Binder design against the ubiquitin-like domain of CIP73

The target was the ubiquitin-like domain of the Lotus japonicus protein CIP73.

Target sequence: IEIKIKMLDSQTFTLRVDKQMPVPALKAQIESLTGVMSERQRLICQGKVLKDDQLLSAYHVEDGHTLHLVARHPDL

Starting binder: SLRRRLRRLKRKLYRAAQRFRREVEKAEEKGEEGLSEEAREAVEEIIEVLKELAELLGNSFLLELAEIFEKNREEMGEELYEVVMDIILNI

Predicted starting complex, target first:
Amino acid sequence: IEIKIKMLDSQTFTLRVDKQMPVPALKAQIESLTGVMSERQRLICQGKVLKDDQLLSAYHVEDGHTLHLVARHPDL
Amino acid sequence: SLRRRLRRLKRKLYRAAQRFRREVEKAEEKGEEGLSEEAREAVEEIIEVLKELAELLGNSFLLELAEIFEKNREEMGEELYEVVMDIILNI
Repeated sequence: IEIKIKMLDSQTFTLRVDKQMPVPALKAQIESLTGVMSERQRLICQGKVLKDDQLLSAYHVEDGHTLHLVARHPDL
Repeated sequence: SLRRRLRRLKRKLYRAAQRFRREVEKAEEKGEEGLSEEAREAVEEIIEVLKELAELLGNSFLLELAEIFEKNREEMGEELYEVVMDIILNI
């Protein structure tokens, strides 16, 4: 399936993912594309924060859905 | 003064998020199910402030998130507090 990741600065990008993949695998793909460390990623789907011990299917992620990413950055 | 308004809204958001967390913890201590009326009020304030911030900053991410929370407000748990705190630190 194909999903969109929207970041707090409103940048959006598209990922091709497997609904059965673990959340950490998704975060690793996002880290590869954005440089945002996996442990700093908070991903939100329909009001729920994706937990690292779950699969994407637990959150009913479907083709074309947008996930929202809040990246925790140290206040510099 | 944009900076003053931003600071005031961030403080309001912070206080509402802390209130939400406290009310959820109280309900759990009593073994109560669902959100208390106080927790619901805190959720509504969080949503309102996020919409105000979205307008002030011209930020579609914040508006979309506020709309998502509004649609799912009866299902909000402690993760709402965590998301809001991360937002405050990023804006």

All structures and outcomes here were computed rather than measured, with each predicted complex scored at its binding interface.

Round 1. F69→Y, M76→L, G77→E and N90→Q together were superior by the score and became the baseline. Y69 in binder helix 3 and L76 in the next loop still packed on target G47. Q90, in helix 4, kept the packing on target L8 and the hydrogen bond to the A71 backbone. E77 brought a negative charge to the edge of target K48, which may have helped, but the contacts changed too little to explain the gain.

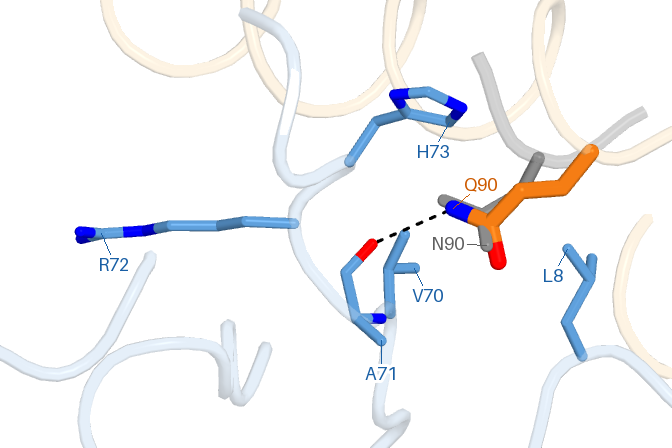
N90→Q beside target L8, V70, A71, R72 and H73, with the old side chain gray, the new one orange and target residues blue. Dashes in these pictures mark polar contacts in a single prediction; the discussion ignores those that don't recur across predictions.

Round 2. With S60→D, E75→I, L76→Y and I91→R, the design was inferior by the score. In helix 3, D60 traded a hydrogen bond with target K6 for a salt bridge, and I75 packed on target K48. Y76 stayed on target G47. At the binder's C-terminus, R91 lost the isoleucine's packing on target L8, a hydrophobic contact that the additions may not have repaid.

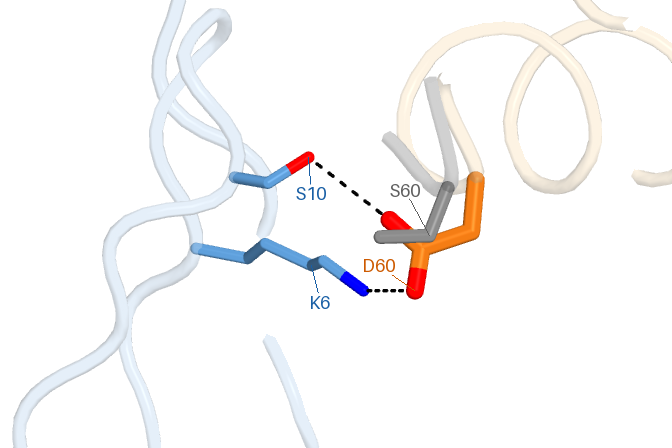
S60→D beside target K6 and S10.

Round 3. The pair E64→L and Y69→F was far inferior by the score, and the binder could not be placed reliably. E64, in helix 3, had made a salt bridge with target K6 and a hydrogen bond with target H68, neither possible for a leucine side chain. Since F69 had sat on target G47 in the starting design, losing the glutamate was the likelier cause.

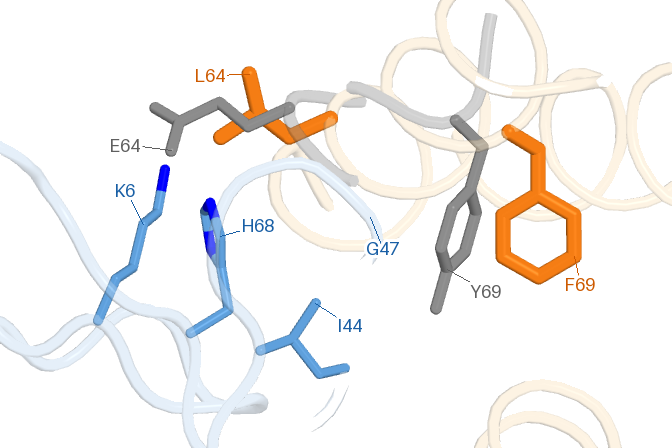
E64→L and Y69→F with target K6, I44, G47 and H68.

Round 4. E64→R, E82→K and I87→V gave a design far inferior by the score. R64 only grazed target K6 and H68. In helix 4, K82 put a positive charge beside target R42 where there had been a salt bridge, and the shorter V87 scarcely reached target V70. Two charge reversals facing basic residues probably accounted for much of the loss.

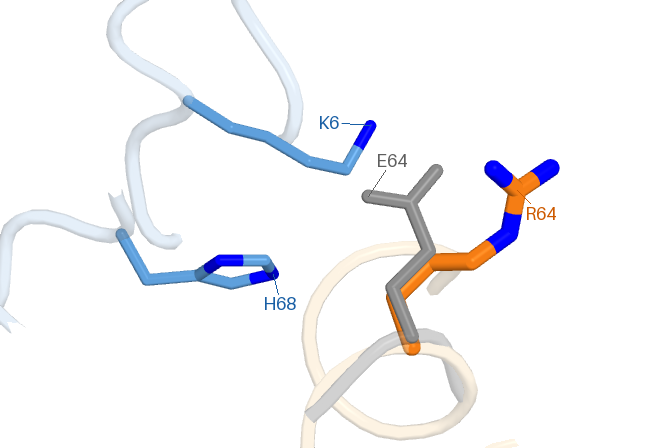
E64→R beside target K6 and H68.

Round 5. The combination of I68→V, E75→N and E79→D was superior by the score and was carried forward. V68 still packed on target Q46, and N75 remained at the fringe of target K48. D79, in helix 4, kept its packing on target V49 and added a hydrogen bond to that residue's backbone. Binder E77 also formed a salt bridge with K48. The shorter side chains may have let the binder settle more closely against this target loop.

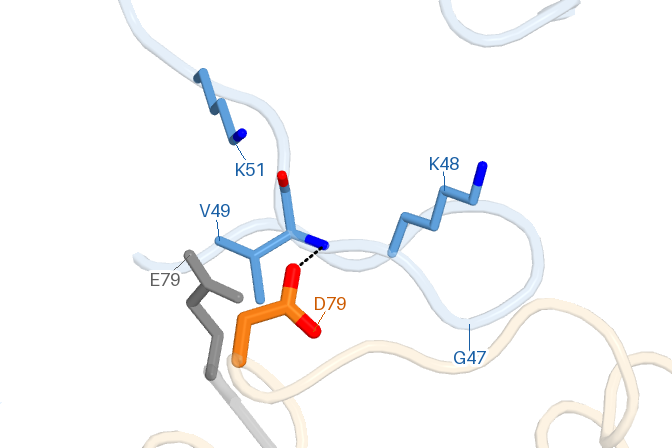
E79→D with target G47, K48, V49 and K51.

Round 6. Changing E64→D, N72→Q and D79→W left the design far inferior by the score. D64 kept the salt bridge to target K6 but lost the packing on it and the hydrogen bond to target H68. Q72, in helix 3, packed on target Q46 as before. W79 spread over target K48, V49 and K51 but gave up the backbone hydrogen bond and a charge suited to those lysines, so broader coverage apparently did not compensate.

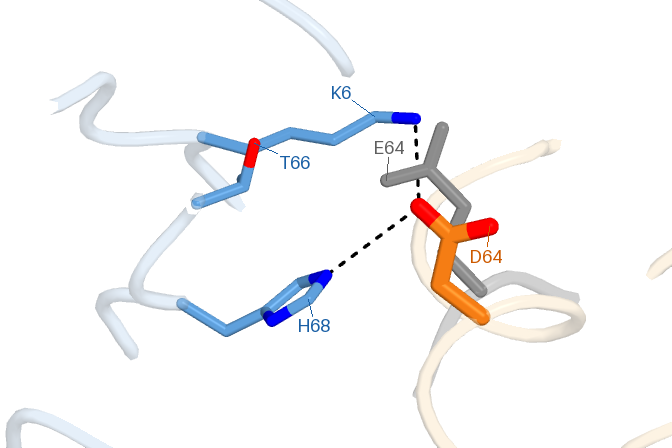
E64→D with target K6, T66 and H68.

Round 7. L80→T and E82→D, both in helix 4, were superior by the score and entered the baseline. T80 brushed target G47, where leucine had made no lasting contact, and binder N75 now packed on target K48. D82 still packed on target R42 but without a salt bridge. Binder E77 also lost its salt bridge, and D79 its hydrogen bond, so the contacts did not readily explain the gain.

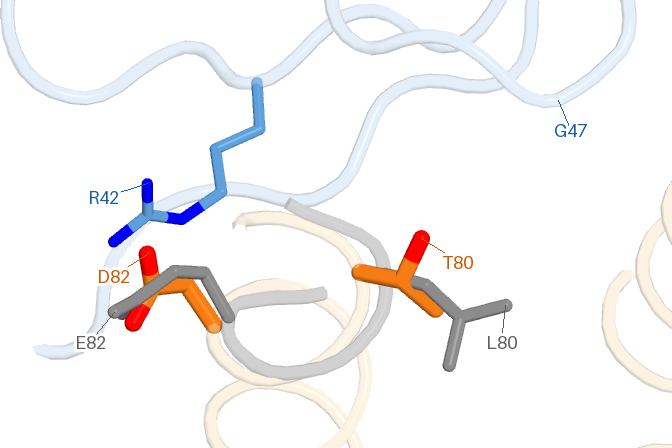
E82→D and L80→T with target R42 and G47.

Round 8. A variant carrying F61→Y, D82→K, I87→Y and Q90→T was far inferior by the score. F61, in helix 3, had packed across target K6, M7, L8, H68, L69 and V70. Tyrosine kept most of this and hydrogen-bonded to the L69 backbone, but left V70, as did Y87, which packed on L8 instead. T90 lost the hydrogen bond to target A71, and K82 faced target R42. Uncovering the hydrophobic V70 and pairing like charges were both plausible costs.

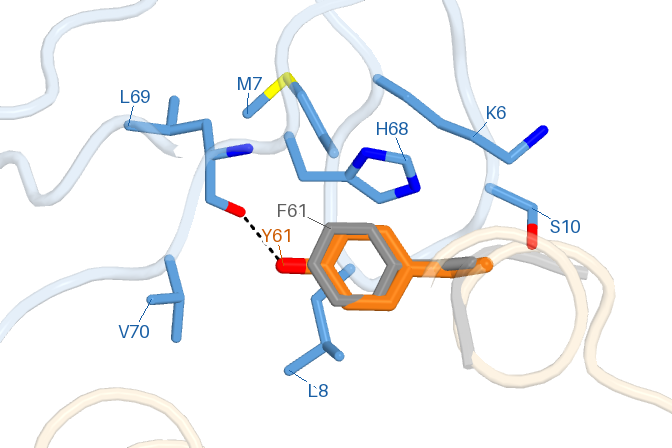
F61→Y among target K6, M7, L8, S10, H68, L69 and V70.

Round 9. L62→K, L65→A and L89→Y proved far inferior by the score, with no dependable binding position predicted. In helix 3, L62 had lightly touched target L8, and L65 target I44 and H68. L89, in helix 4, had packed on target H73. Adding a charge and removing bulk beside a hydrophobic patch may have disturbed the interface or the binder's own core.

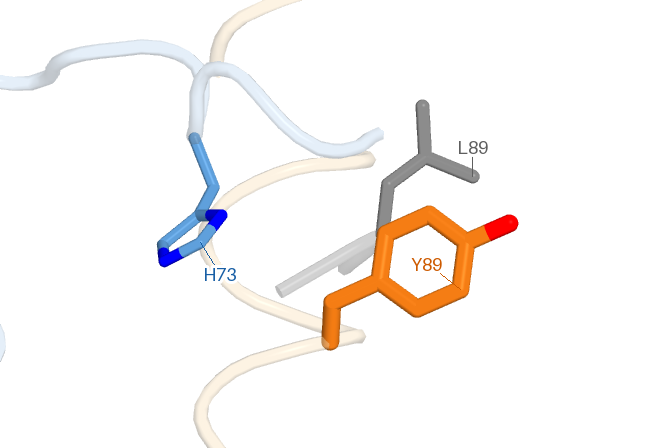
L89→Y beside target H73.

Round 10. By the score, N59→D, E64→A and Y69→W were far inferior. In the loop before helix 3, D59 lost the hydrogen bond to the target L8 backbone, perhaps because aspartate lacks asparagine's donor group. A64 merely packed on target K6, with no salt bridge or hydrogen bond. The bulkier W69 only skimmed target I44 and G47. All three positions had given up contacts.

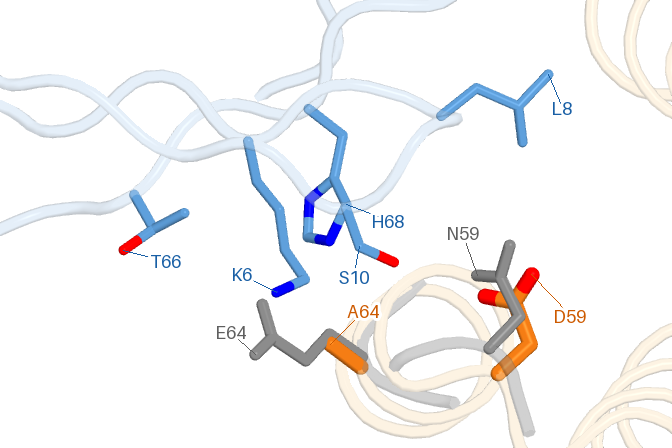
E64→A and N59→D with target K6, L8, S10, T66 and H68.

Round 11. The set E64→D, E74→D, E77→S and T80→A was far inferior by the score. D64 kept its packing and the salt bridge to target K6 but, as in round 6, made no hydrogen bond to target H68, suggesting that glutamate's extra reach mattered. S77 lost the packing on target K48, and A80 the slight contact with target G47. Position 74, in helix 3, was clear of the target before and after.

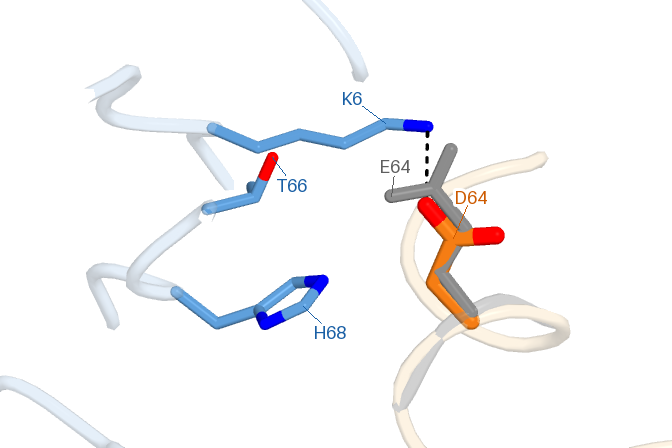
E64→D near target K6, T66 and H68.

Round 12. V68→E, N75→D and Y81→F made the design inferior by the score. E68 exchanged packing on target Q46 for a hydrogen bond to its backbone. D75 still packed on target K48 but lost the bond that N75 had been making to the Q46 backbone. Position 81, in helix 4, stayed off the target. Placing two more acids against this loop may have carried a desolvation cost.

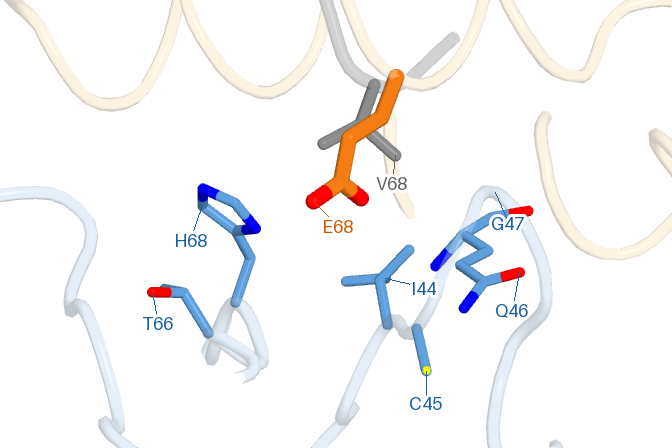
V68→E with target I44, C45, Q46, G47, T66 and H68.

Round 13. The design with V68→S and E77→Y was inferior by the score. S68 made only glancing contact with target Q46 and G47, and Y77 no longer engaged target K48. Binder E64 also lost its hold on target H68. Serine was probably too small to replace valine's packing, while tyrosine offered the lysine no opposite charge.

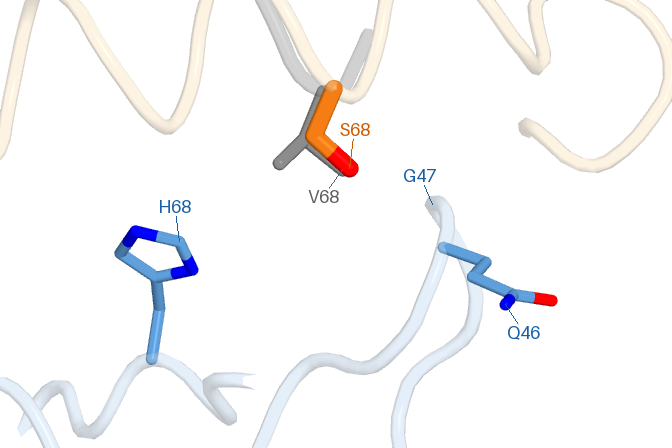
V68→S with target Q46, G47 and H68.

Round 14. S60→L, L65→K, E77→M and D86→N were far inferior by the score and left the binder's placement uncertain. S60 had hydrogen-bonded to target K6 and S10, E77 had packed on target K48, and D86, in helix 4, had made a salt bridge with target R42. The changes removed a hydroxyl and two acids while putting a lysine at a position near the hydrophobic target I44. Any of these could have contributed.

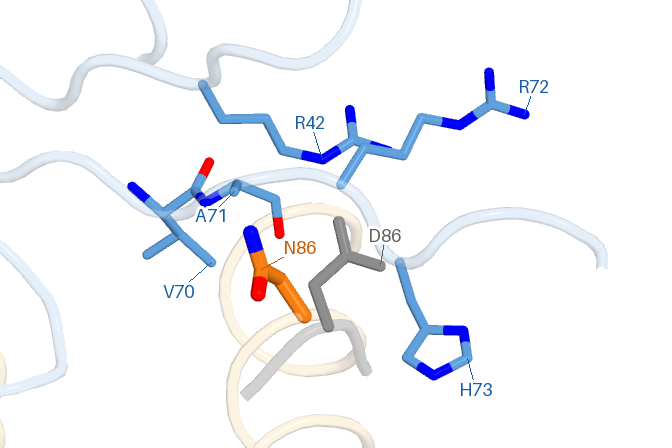
D86→N with target R42, V70, A71, R72 and H73, the variant laid onto the baseline's pose.

Round 15. Together, F61→W, D86→G, Q90→S and I91→L were inferior by the score. W61 covered much of the same target patch and hydrogen-bonded to the K6 backbone but left L69, while neighbouring binder S60 lost both its hydrogen bonds. G86 gave up the salt bridge to target R42, S90 no longer bonded to target A71, and L91 lost a faint contact with target L8. Helix 4 appeared to have loosened its grip.

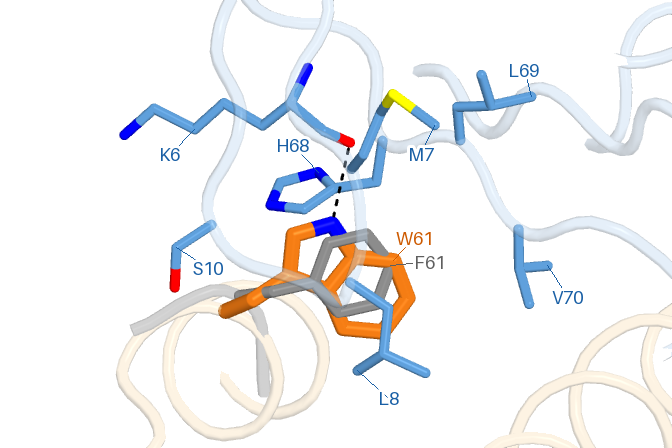
F61→W among target K6, M7, L8, S10, H68, L69 and V70.

Round 16. E64→A, D79→T, D82→W and D86→R produced a design far inferior by the score, for which no convincing complex was predicted. The changes removed four acids, including those that had formed salt bridges with target K6 and R42. They also put an arginine at a position that had faced target R42 and R72. Charge complementarity with this basic surface had probably been lost.

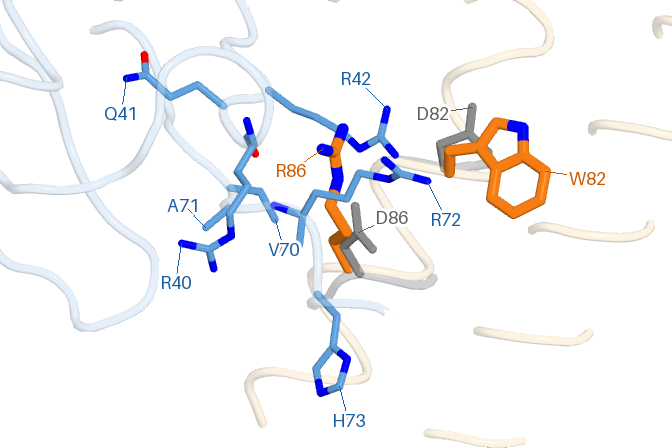
D86→R and D82→W near target R42, V70, R72 and H73, the variant laid onto the baseline's pose.

Round 17. E38→K and Y81→F were about level with the baseline by the score and were not kept. Neither position 38, in helix 2, nor position 81 made lasting contact with the target before or after. This suggested that the loss in round 12 had come from the changes at 68 and 75.

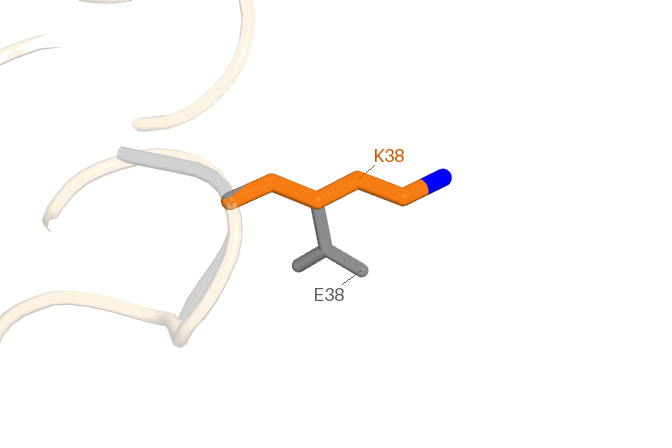
E38→K, with no target residue close enough to be drawn.

Round 18. With N59→E, V68→Y and D82→E, the result was far inferior by the score. The binder shifted. E59 formed a salt bridge with target K6 in place of the bond to the L8 backbone, Y68 lay on target G47 and K48 instead of Q46, and E82 regained its salt bridge with target R42. Binder S60 lost its hydrogen bonds and F61 left K6. The new salt bridges seemingly did not offset the displacement.

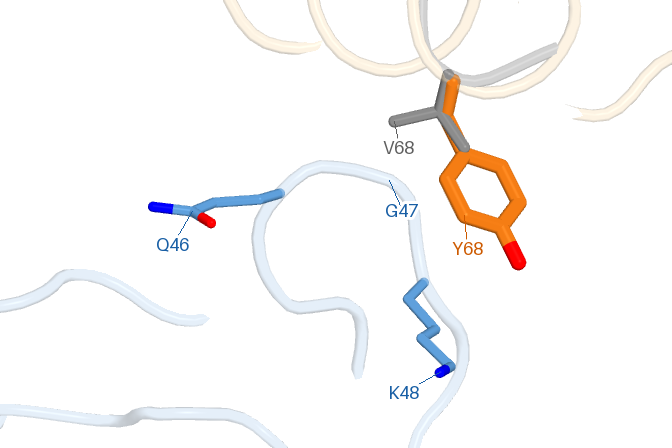
V68→Y with target Q46, G47 and K48, the old binder laid onto the new pose.

Round 19. L65→Y, V68→W and Q90→K came out far inferior by the score, and the prediction found no trustworthy placement. Two large aromatics in helix 3 may have crowded the region around target I44, Q46 and H68. Lysine at 90 replaced the amide that had bonded to the target A71 backbone and added positive charge near target R72.

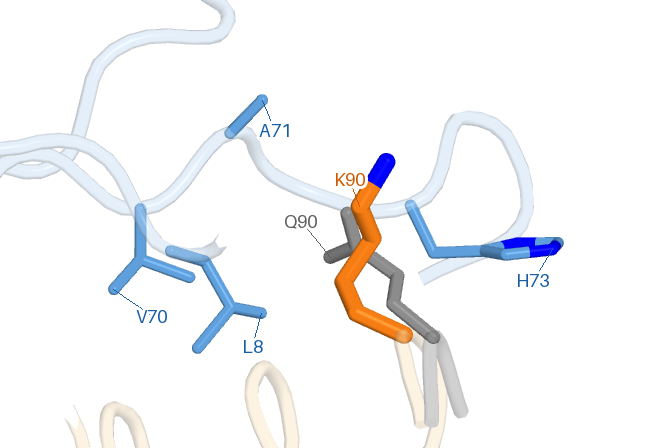
Q90→K with target L8, V70, A71 and H73.

The best design was the baseline set in round 7, carrying the changes from rounds 1, 5 and 7. It was far superior to the start by the score, and its interface was predicted with confidence.

Final binder: SLRRRLRRLKRKLYRAAQRFRREVEKAEEKGEEGLSEEAREAVEEIIEVLKELAELLGNSFLLELAEVYEKNRENLEEDTYDVVMDIILQI

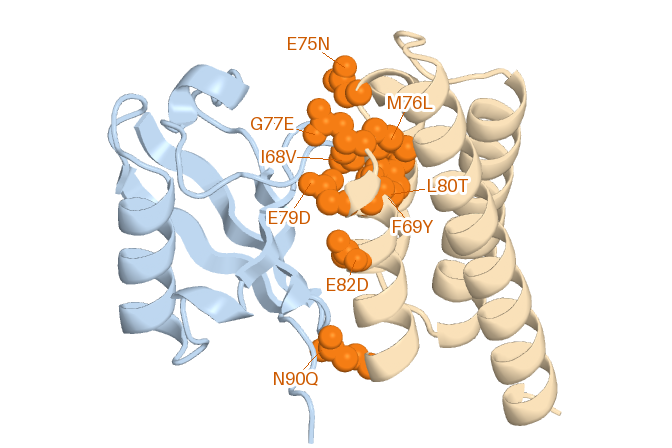
The whole final complex, with the target pale blue, the binder pale orange and side chains that differ from the start as orange spheres.

Because every round combined changes, the preferences at individual positions remain inferences. The predictions favored a hydrophobic centre on the target's strands, with binder F61 spanning target L8, H68 and V70, V83 on I44, and I87 on V70. Around it they favored neutral hydrogen bonders: binder N59 to the target L8 backbone, S60 to K6 and S10, and Q90 to the A71 backbone.

The target's basic rim was best matched by acids. Binder E64 had the charge and length to engage both target K6 and H68, and every variant that replaced it was far inferior. Binder D86 paired with target R42, with D82 packed alongside, and E77 lay against target K48. Along the target's Q46 to V49 loop, the predictions favored compact V68, N75 and D79, with Y69 and L76 resting on G47.

The predictions argued against positive charges facing target K6 or R42, large aromatics at binder position 68, and replacing binder L65 despite its light contact. They also gave no support to adding a salt bridge at the expense of existing packing and hydrogen bonds.